# Designing a minibinder against Zobellella FliL

The site on the flagellar protein FliL posed a problem of mixed chemistry. Its helices and neighbouring strands put greasy side chains among small hydroxyl groups and charges of both signs, so a binder had to cover the former while accommodating the rest.

Target sequence: MANDLIMPRVAWYKRKWIWVLLFLVLAGGAGGAAWWWLQPEEAPLSEQEVQDNKALYVGMSRPFIFSVPGGVRDRLVQIEVQLLVRGTADEGKAKQHLPLLESTLLTVFSRQTADNYLTADGKDAVRQEALDELNHVMVEVLEQRLIEKVLFTGIVMQ

Starting binder, 63 residues: PPPLSPAEQQLLEQLMRLAEEVRGNMTPAVKRAFAKLFRRFAQRYPAFREELERAMRRLGLID

Co-folded model of the target and the binder:
């Protein structure tokens, strides 16, 4: 018993297994760190598929500000608008024709009565009329219905 | 004719500015689209008619 205490505990022939386990832990740790470090930045989706089918929003250059008849008196209306299009090609076409799209919206919005801006049903009707007119104009110009939706991102009436 | 209110003057100026932005890129289809828009606007705001006609001639939308 005393001689065993003097001898180092080299009976651990399985020290190779401990070293193998250490290498596995080190390799796993290094592999995990590398995998974490090499985590792809969110790779851009297939550019063709994203470009062709992506929902994109085209903002107007400024809010629309105009006066409408309000029964007793005229009311000042300010509307912020975005147009929903699909794909970067159609976004580019919308931006190319932005002054025509804005002019179309201006004529639609300015001919409404104030009541159309006060109710949810009135606003829905204005959005639908705007959508139909925008696409009517785009069919005349590009032979294409370009706009999927008209969105009001802000409406203020005084 | 009565003078335009400040809001009506601003509205007319907005429409004119937008039409001027496309002056260099007017295809025949774009010209027809703008002519229709201006005609509708003149029906809604008769006081704008003379200014809209001058703008349409300047842009080549009518003679």
């Amino acid at each position: 018993m005393a001689n065993d205490l003097i001898m180092p505990r080299v009976a651990w022939y399985k020290r190779k297994w401990i070293w193998v386990l250490l290498f596995l832990v080190l390799a796993g740790g290094a592999g995990g760190a590398a995998w974490w470090w090499l985590q792809p930045e969110e790779a851009p989706l297939s550019e063709q598929e994203v470009q062709d089918n992506k929902a994109l929003y085209v903002g107007m250059s400024r809010p629309f500000i105009f006066s409408v008849p309000g029964g007793v008196r005229d009311r000042l209306v300010q509307i912020e608008v975005q147009l929903l299009v699909r794909g970067t090609a159609d976004e580019g076409k919308a931006k190319q024709h932005l002054p025509l799209l804005e002019s179309t919206l201006l004529t639609v919005f300015s001919r409404q009565t104030a009541d159309n801006y006060l109710t949810a049903d009135g606003k829905d009707a204005v959005r639908q009329e705007a959508l139909d007119e925008l696409n009517h104009v785009m069919v005349e110009v590009l032979e294409q219905r370009l706009i999927e939706k008209v969105l009001f991102t802000g409406i203020v009436m005084q | 004719p009565p003078p335009l209110s400040p809001a009506e003057q601003q509205l007319l100026e907005q429409l004119m500015r937008l039409a001027e932005e496309v002056r260099g890129n007017m295809t025949p289809a774009v010209k027809r689209a703008f002519a229709k828009l201006f005609r509708r606007f003149a029906q809604r705001y008769p006081a704008f008619r003379e200014e809209l006609e001058r703008a349409m001639r300047r842009l080549g939308l009518i003679d």

The binder met the site with two helices, and each design was compared with the current lead, initially this starting sequence. All structures and shifts in binding came from computation, not experiment.

## Design 1

Val22 to Ser, Ala33 to Val and Lys36 to Arg had a likely positive predicted binding outlook. In binder helix 2, Val33 reached beyond target Leu100 to Val137 and Glu140, plausibly filling space that alanine had left, while Arg36 kept the salt bridge to Glu140. Ser22, in helix 1, loosened its contact with target Pro99. All three changes entered the current lead.

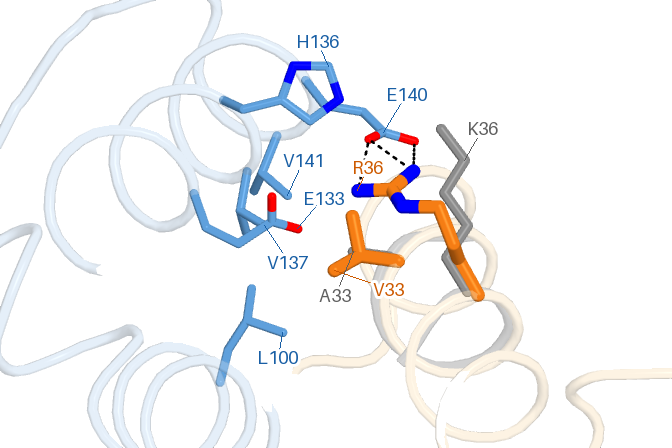
Ala33 to Val and Lys36 to Arg near target Leu100, Val137 and Glu140, with old side chains gray, new ones orange and target residues blue. Throughout, dashed lines are the polar contacts of just the one model drawn; the text follows the consensus of the predictions, so the two can differ.

## Design 2

The model said Ala7 to Phe with Arg36 to Val weakened the interface. Phe7, in helix 1, gained packing against target Leu76, but Val36 could not reach Glu140. Binder Arg32 took over that salt bridge, apparently without making up the difference.

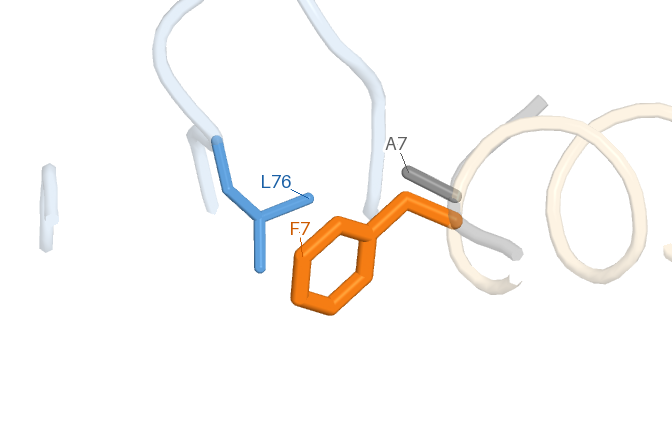
Ala7 to Phe beside target Leu76.

## Design 3

The variant with Gln14 to Phe, Leu18 to Ser and Phe34 to Val showed a large loss in computed affinity. In helix 1, Phe14 traded a hydrogen bond to the target Ile65 backbone for packing around Phe64 and Leu106, and Ser18 withdrew from Glu102 and Ser103. Val34, in helix 2, only grazed target Leu100. Shrinking two hydrophobic side chains together may have hollowed the interface.

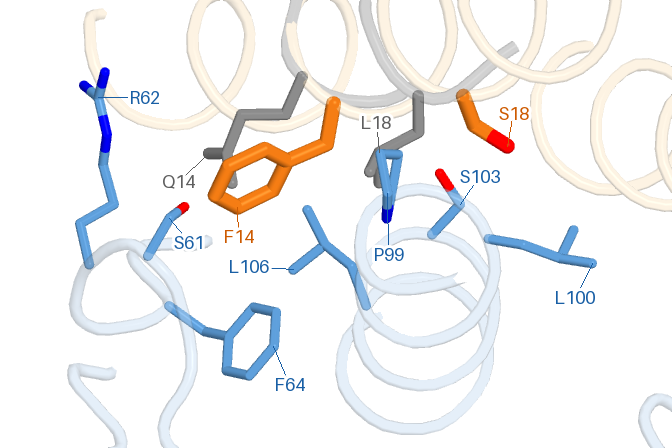
Gln14 to Phe and Leu18 to Ser near target Phe64, Pro99 and Leu106.

## Design 4

The predicted effect of Gln14 to Arg, Arg40 to Glu and Phe41 to Ile was that binding got stronger. Arg14 hydrogen-bonded to the backbone of target Arg62 and Pro63, lay against Phe64 and Leu106, and paired with Glu102. In helix 2, Glu40 gave up a salt bridge to target Glu133 but turned repulsion from Arg111 into attraction, while Ile41 stayed peripheral. Better charge matching was a plausible cause, and this became the current lead.

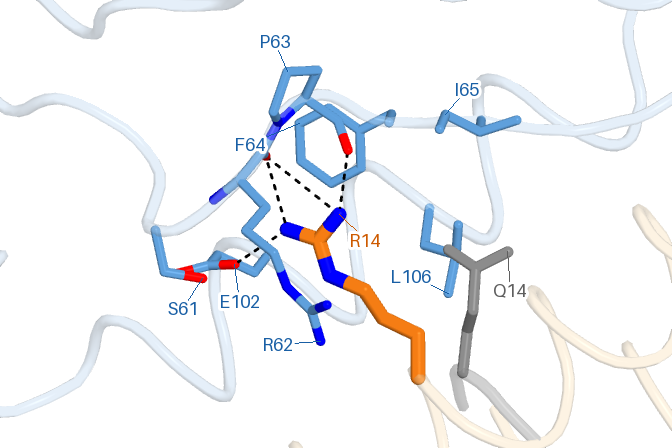
Gln14 to Arg among target Arg62, Pro63, Phe64 and Glu102.

## Design 5

With Glu21 to Phe and Glu40 to Phe, modelled affinity worsened sharply. Phe21, in helix 1, spread from target Pro99 onto His97 and Leu100, but Phe40 lost the Arg111 salt bridge. The binder also shifted, pulling its Leu18 off target Pro99.

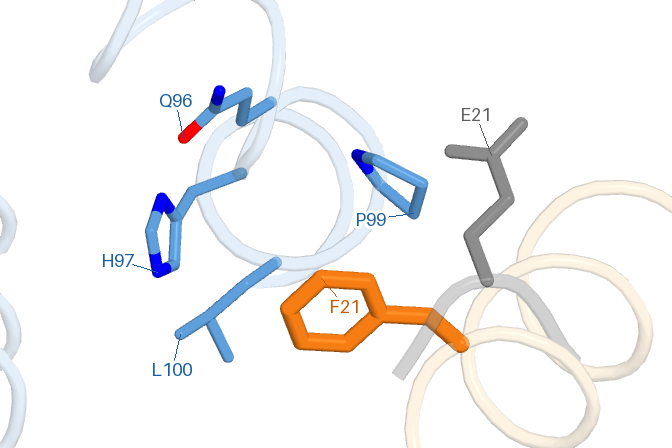
Glu21 to Phe near target His97, Pro99 and Leu100.

## Design 6

Predicted affinity for the Val30 to His, Glu40 to Asn variant went down steeply. His30, early in helix 2, stayed against target Val141 and added a hydrogen bond to His97, which binder Asn25 let go. Neutral Asn40 hardly met target Arg111, again suggesting that the charge mattered.

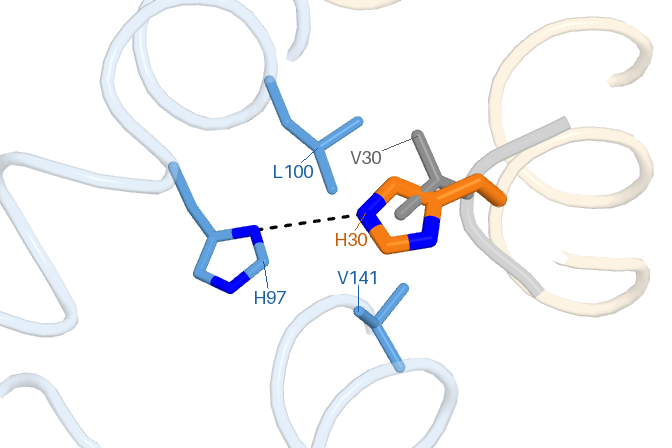
Val30 to His near target His97 and Val141.

## Design 7

For Arg36 to Glu with Glu40 to Leu, the computed binding outlook was negative. Leu40 still packed against target Thr107, but helix 2 lost its salt bridges to both Arg111 and Glu140. Glu36 found no stable partner, as expected of an acid near an acidic patch.

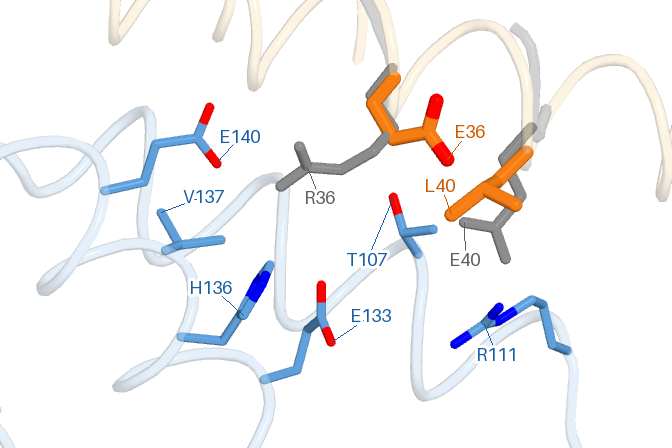
Glu40 to Leu and Arg36 to Glu near target Thr107, Arg111 and Glu140.

## Design 8

According to the model, Asn25 to Gln, Val33 to Ala and Phe34 to Tyr weakened the interface. Gln25, in the loop between the helices, kept its bond to target His97 and added one to the Gln96 backbone, while Tyr34 bonded to the backbone of Pro99 and Leu100. Ala33, however, fell back from target Leu100, Val137 and Glu140, and the lost packing may have outweighed those gains.

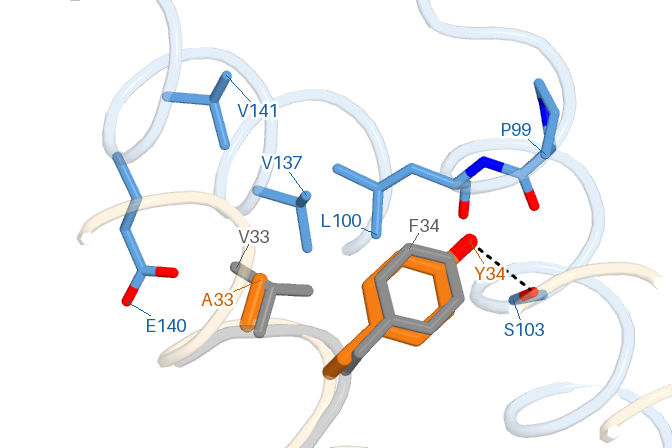
Phe34 to Tyr and Val33 to Ala near target Pro99, Leu100 and Val137.

## Design 9

The Pro1 to Ser, Asn25 to Ile variant gained computed affinity. The binder's first residue had no lasting contact in either form. Ile25 packed against target His97 in place of a hydrogen bond, suggesting that this ring suited a nonpolar neighbour. Both changes joined the current lead.

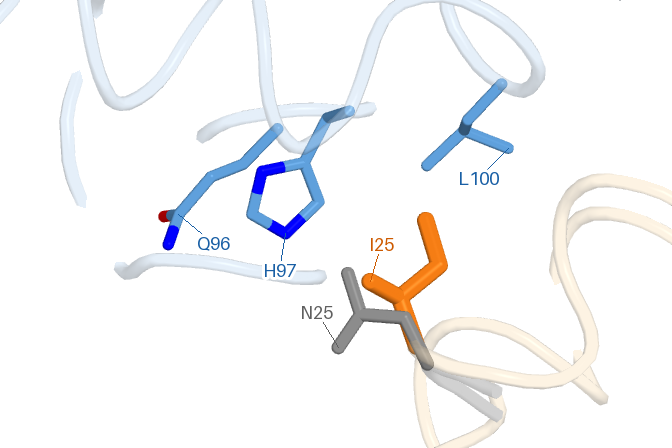
Asn25 to Ile beside target His97.

## Design 10

Leu11 to Tyr, Leu15 to Arg and Arg44 to Tyr were predicted to make binding much weaker. In helix 1, Tyr11 stayed on target Leu106, but Arg15 left Ser103 and the neighbouring Arg14 lost its backbone hydrogen bonds. Tyr44, at the end of helix 2, packed against target Ser110 without arginine's hydrogen bond.

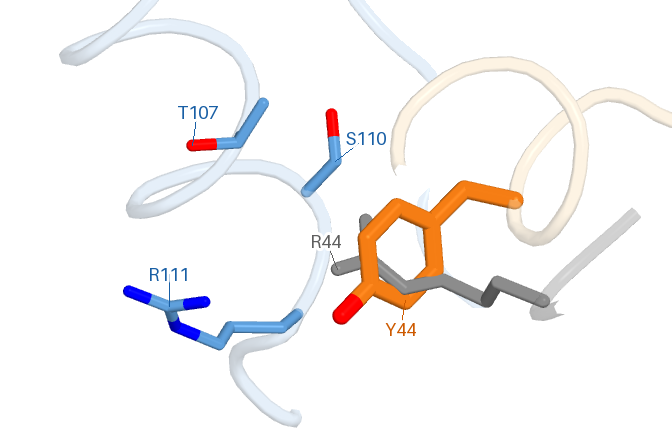
Arg44 to Tyr near target Ser110 and Arg111.

## Design 11

After Leu18 to Val, Leu37 to Tyr and Glu40 to Arg, modelled affinity worsened greatly. Tyr37, in helix 2, extended leucine's packing and hydrogen-bonded to target Thr104 and Glu133, while Val18 lost touch with Glu102. Arg40 regained target Glu133 but faced Arg111 again, a repulsion that may have contributed.

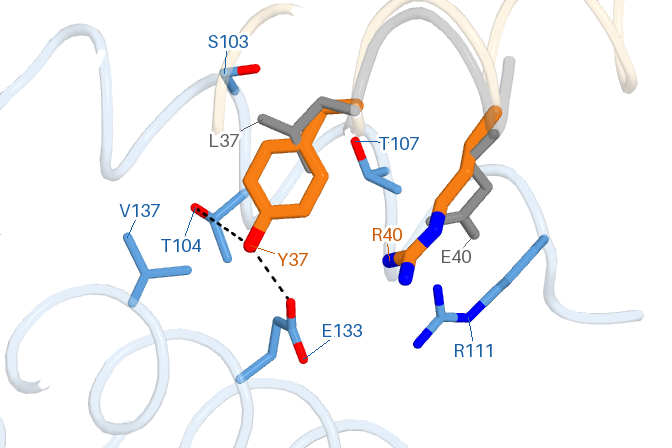
Leu37 to Tyr and Glu40 to Arg near target Thr104, Arg111 and Glu133.

## Design 12

Predicted affinity for the Leu18 to Asp, Ser22 to Ala variant stayed about the same, and the current lead stood. Ala22 remained marginal. Asp18 kept target Pro99 but lost other packing and sat near the like-charged Glu102. The contacts did not explain this tolerance.

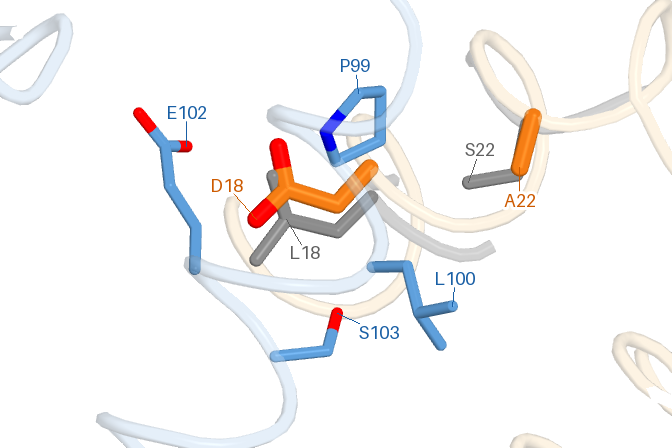
Leu18 to Asp and Ser22 to Ala near target Pro99 and Glu102.

## Design 13

Glu21 to Pro, Arg44 to Lys and Tyr45 to Arg had a strongly negative predicted binding outlook. Lys44 lost target Ser110 and Arg111, although Arg45, in the following loop, bonded to the Ser110 backbone. Proline may have distorted helix 1, where Leu18 left target Pro99 and Arg14 lost Glu102.

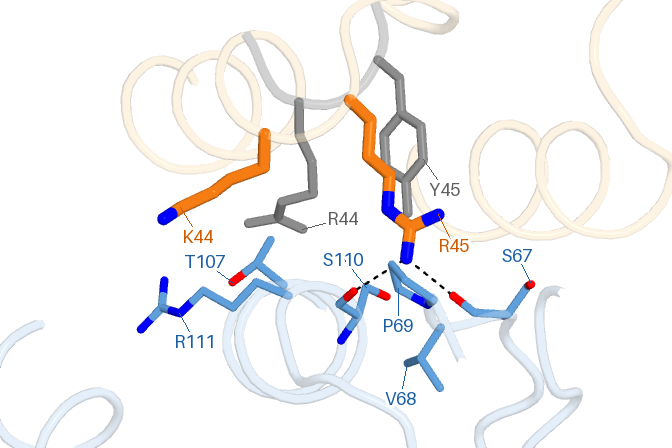
Arg44 to Lys and Tyr45 to Arg near target Ser110 and Arg111.

## Design 14

The model said Phe34 to Tyr with Arg36 to Tyr left the interface about as strong, and neither was kept. Tyr34 retained its packing and hydrogen-bonded to target Ser103 and the Pro99 backbone. Tyr36 exchanged the Glu140 salt bridge for a hydrogen bond to target Glu133, so a neutral donor could apparently serve here.

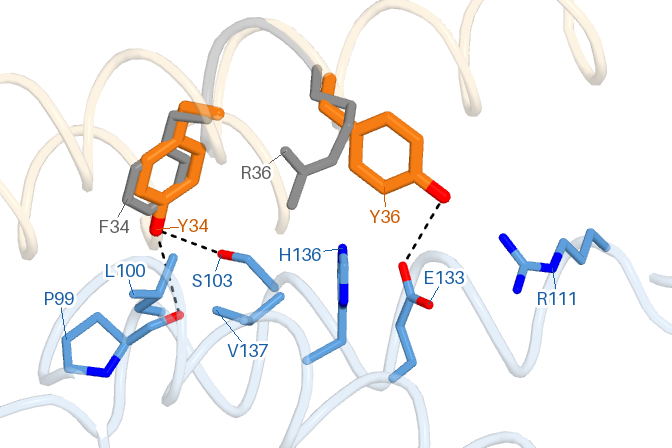
Phe34 to Tyr and Arg36 to Tyr near target Pro99, Ser103 and Glu133.

## Design 15

The variant with Val33 to Ile, Arg44 to His and Tyr45 to Leu lost computed affinity. Ile33 and His44 kept essentially the same target partners, and Leu45 gave up only faint contact with Ser67 and Ser110. The contacts offered no clear explanation.

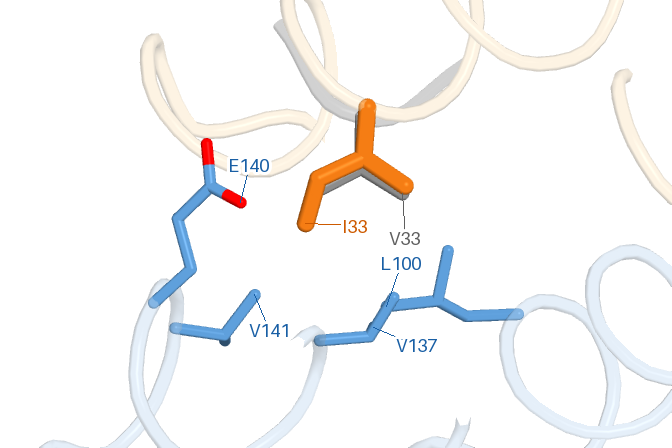
Val33 to Ile near target Leu100, Val137 and Glu140.

## Design 16

Ser1 to Asp, Leu37 to Asn and Ile41 to Val were expected to make binding neither stronger nor weaker, leaving the current lead in place. Asp1 stayed clear of the target. Asn37 replaced packing on target Ser103 and Thr104 with hydrogen bonds, seemingly a fair exchange among hydroxyl groups, and Val41 settled against Thr107.

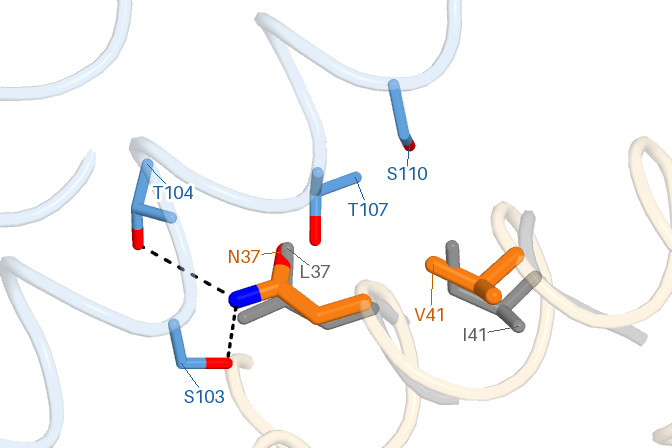
Leu37 to Asn and Ile41 to Val near target Ser103, Thr104 and Thr107.

## Design 17

With Ala7 to Val, Leu15 to Met and Val30 to Ile, modelled affinity improved. Val7 packed against target Phe66 and Leu76, which alanine had only brushed. Met15 moved from target Ser103 to the greasier Leu106, and Ile30 held Val141 while leaving Leu100. Better nonpolar fit along helix 1 may have helped, and all three entered the current lead.

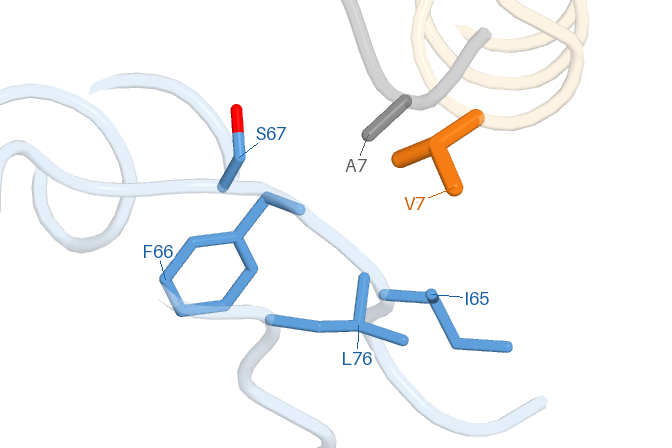
Ala7 to Val near target Phe66 and Leu76.

## Design 18

Predicted affinity for the Glu21 to Ile, Ile30 to Lys and Arg32 to Tyr variant fell sharply. The old residues had met target Pro99, Val141 and, faintly, Glu140. The new binder could not be placed reliably, so a penalty for putting lysine's charge beside Val141 remained a guess.

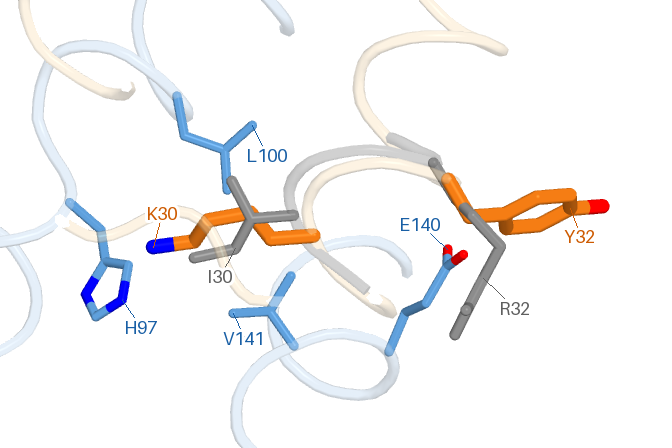
Ile30 to Lys and Arg32 to Tyr, laid onto the earlier pose near target Glu140 and Val141.

## Design 19

For Arg14 to Phe, Ala29 to Ser and Arg36 to Lys, the modelled binding outlook was very negative. Phe14 kept the packing but could supply neither arginine's backbone hydrogen bonds nor its salt bridge to target Glu102. In helix 2, Ser29 eased off target Val141 and Lys36 lost Glu140.

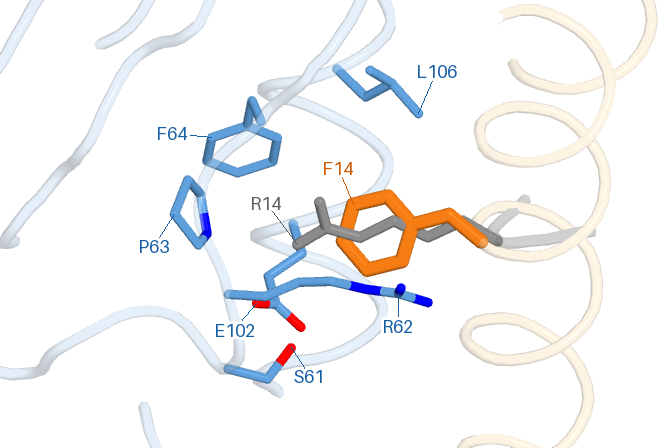
Arg14 to Phe near target Arg62, Pro63, Phe64 and Glu102.

## What the target favored

Design 17 was the best overall, with a confidently modelled interface and much stronger predicted binding than the start. It carried the changes from designs 1, 4, 9 and 17.

Final sequence: SPPLSPVEQQLLERMMRLAEESRGIMTPAIKRVFARLFREIAQRYPAFREELERAMRRLGLID

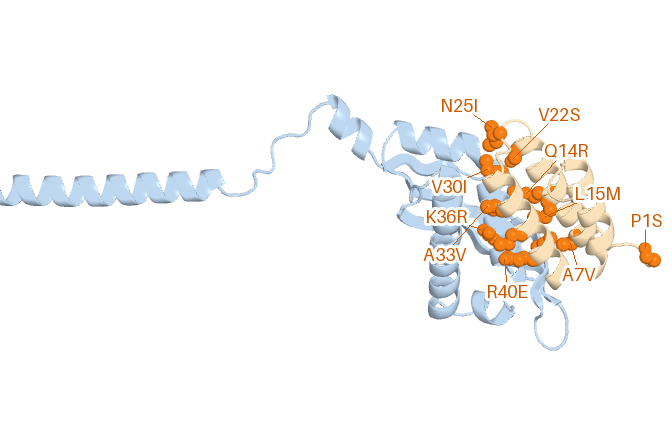
The final complex, with the target pale blue, the binder pale orange and side chains that differ from the start as orange spheres.

Changes always came in groups, so individual preferences were inferences. The predictions favored binder Arg14 for the target's Glu102 and the backbone of Arg62 and Pro63, and binder Glu40 opposite target Arg111. Position 36 suited arginine or tyrosine, able to reach target Glu140 or Glu133. Binder Arg44, which finally paired with target Asp74, was never replaced without a predicted loss.

Around these, the predictions favored moderately sized nonpolar side chains: binder Val7 on target Phe66 and Leu76, Leu11 and Met15 on Leu106, Ile25 on His97, Ile30 on Val141, and Val33 on Leu100 and Val137. An aromatic ring suited binder position 34, while the leucines at 18 and 37 could give way to aspartate and asparagine respectively.

The predictions disfavored designs that put phenylalanine at binder position 14, proline or a large hydrophobe at 21, histidine or lysine at 30, or a neutral or positive side chain at 40. Extra contacts did not rescue designs that gave up the pairing with target Arg111.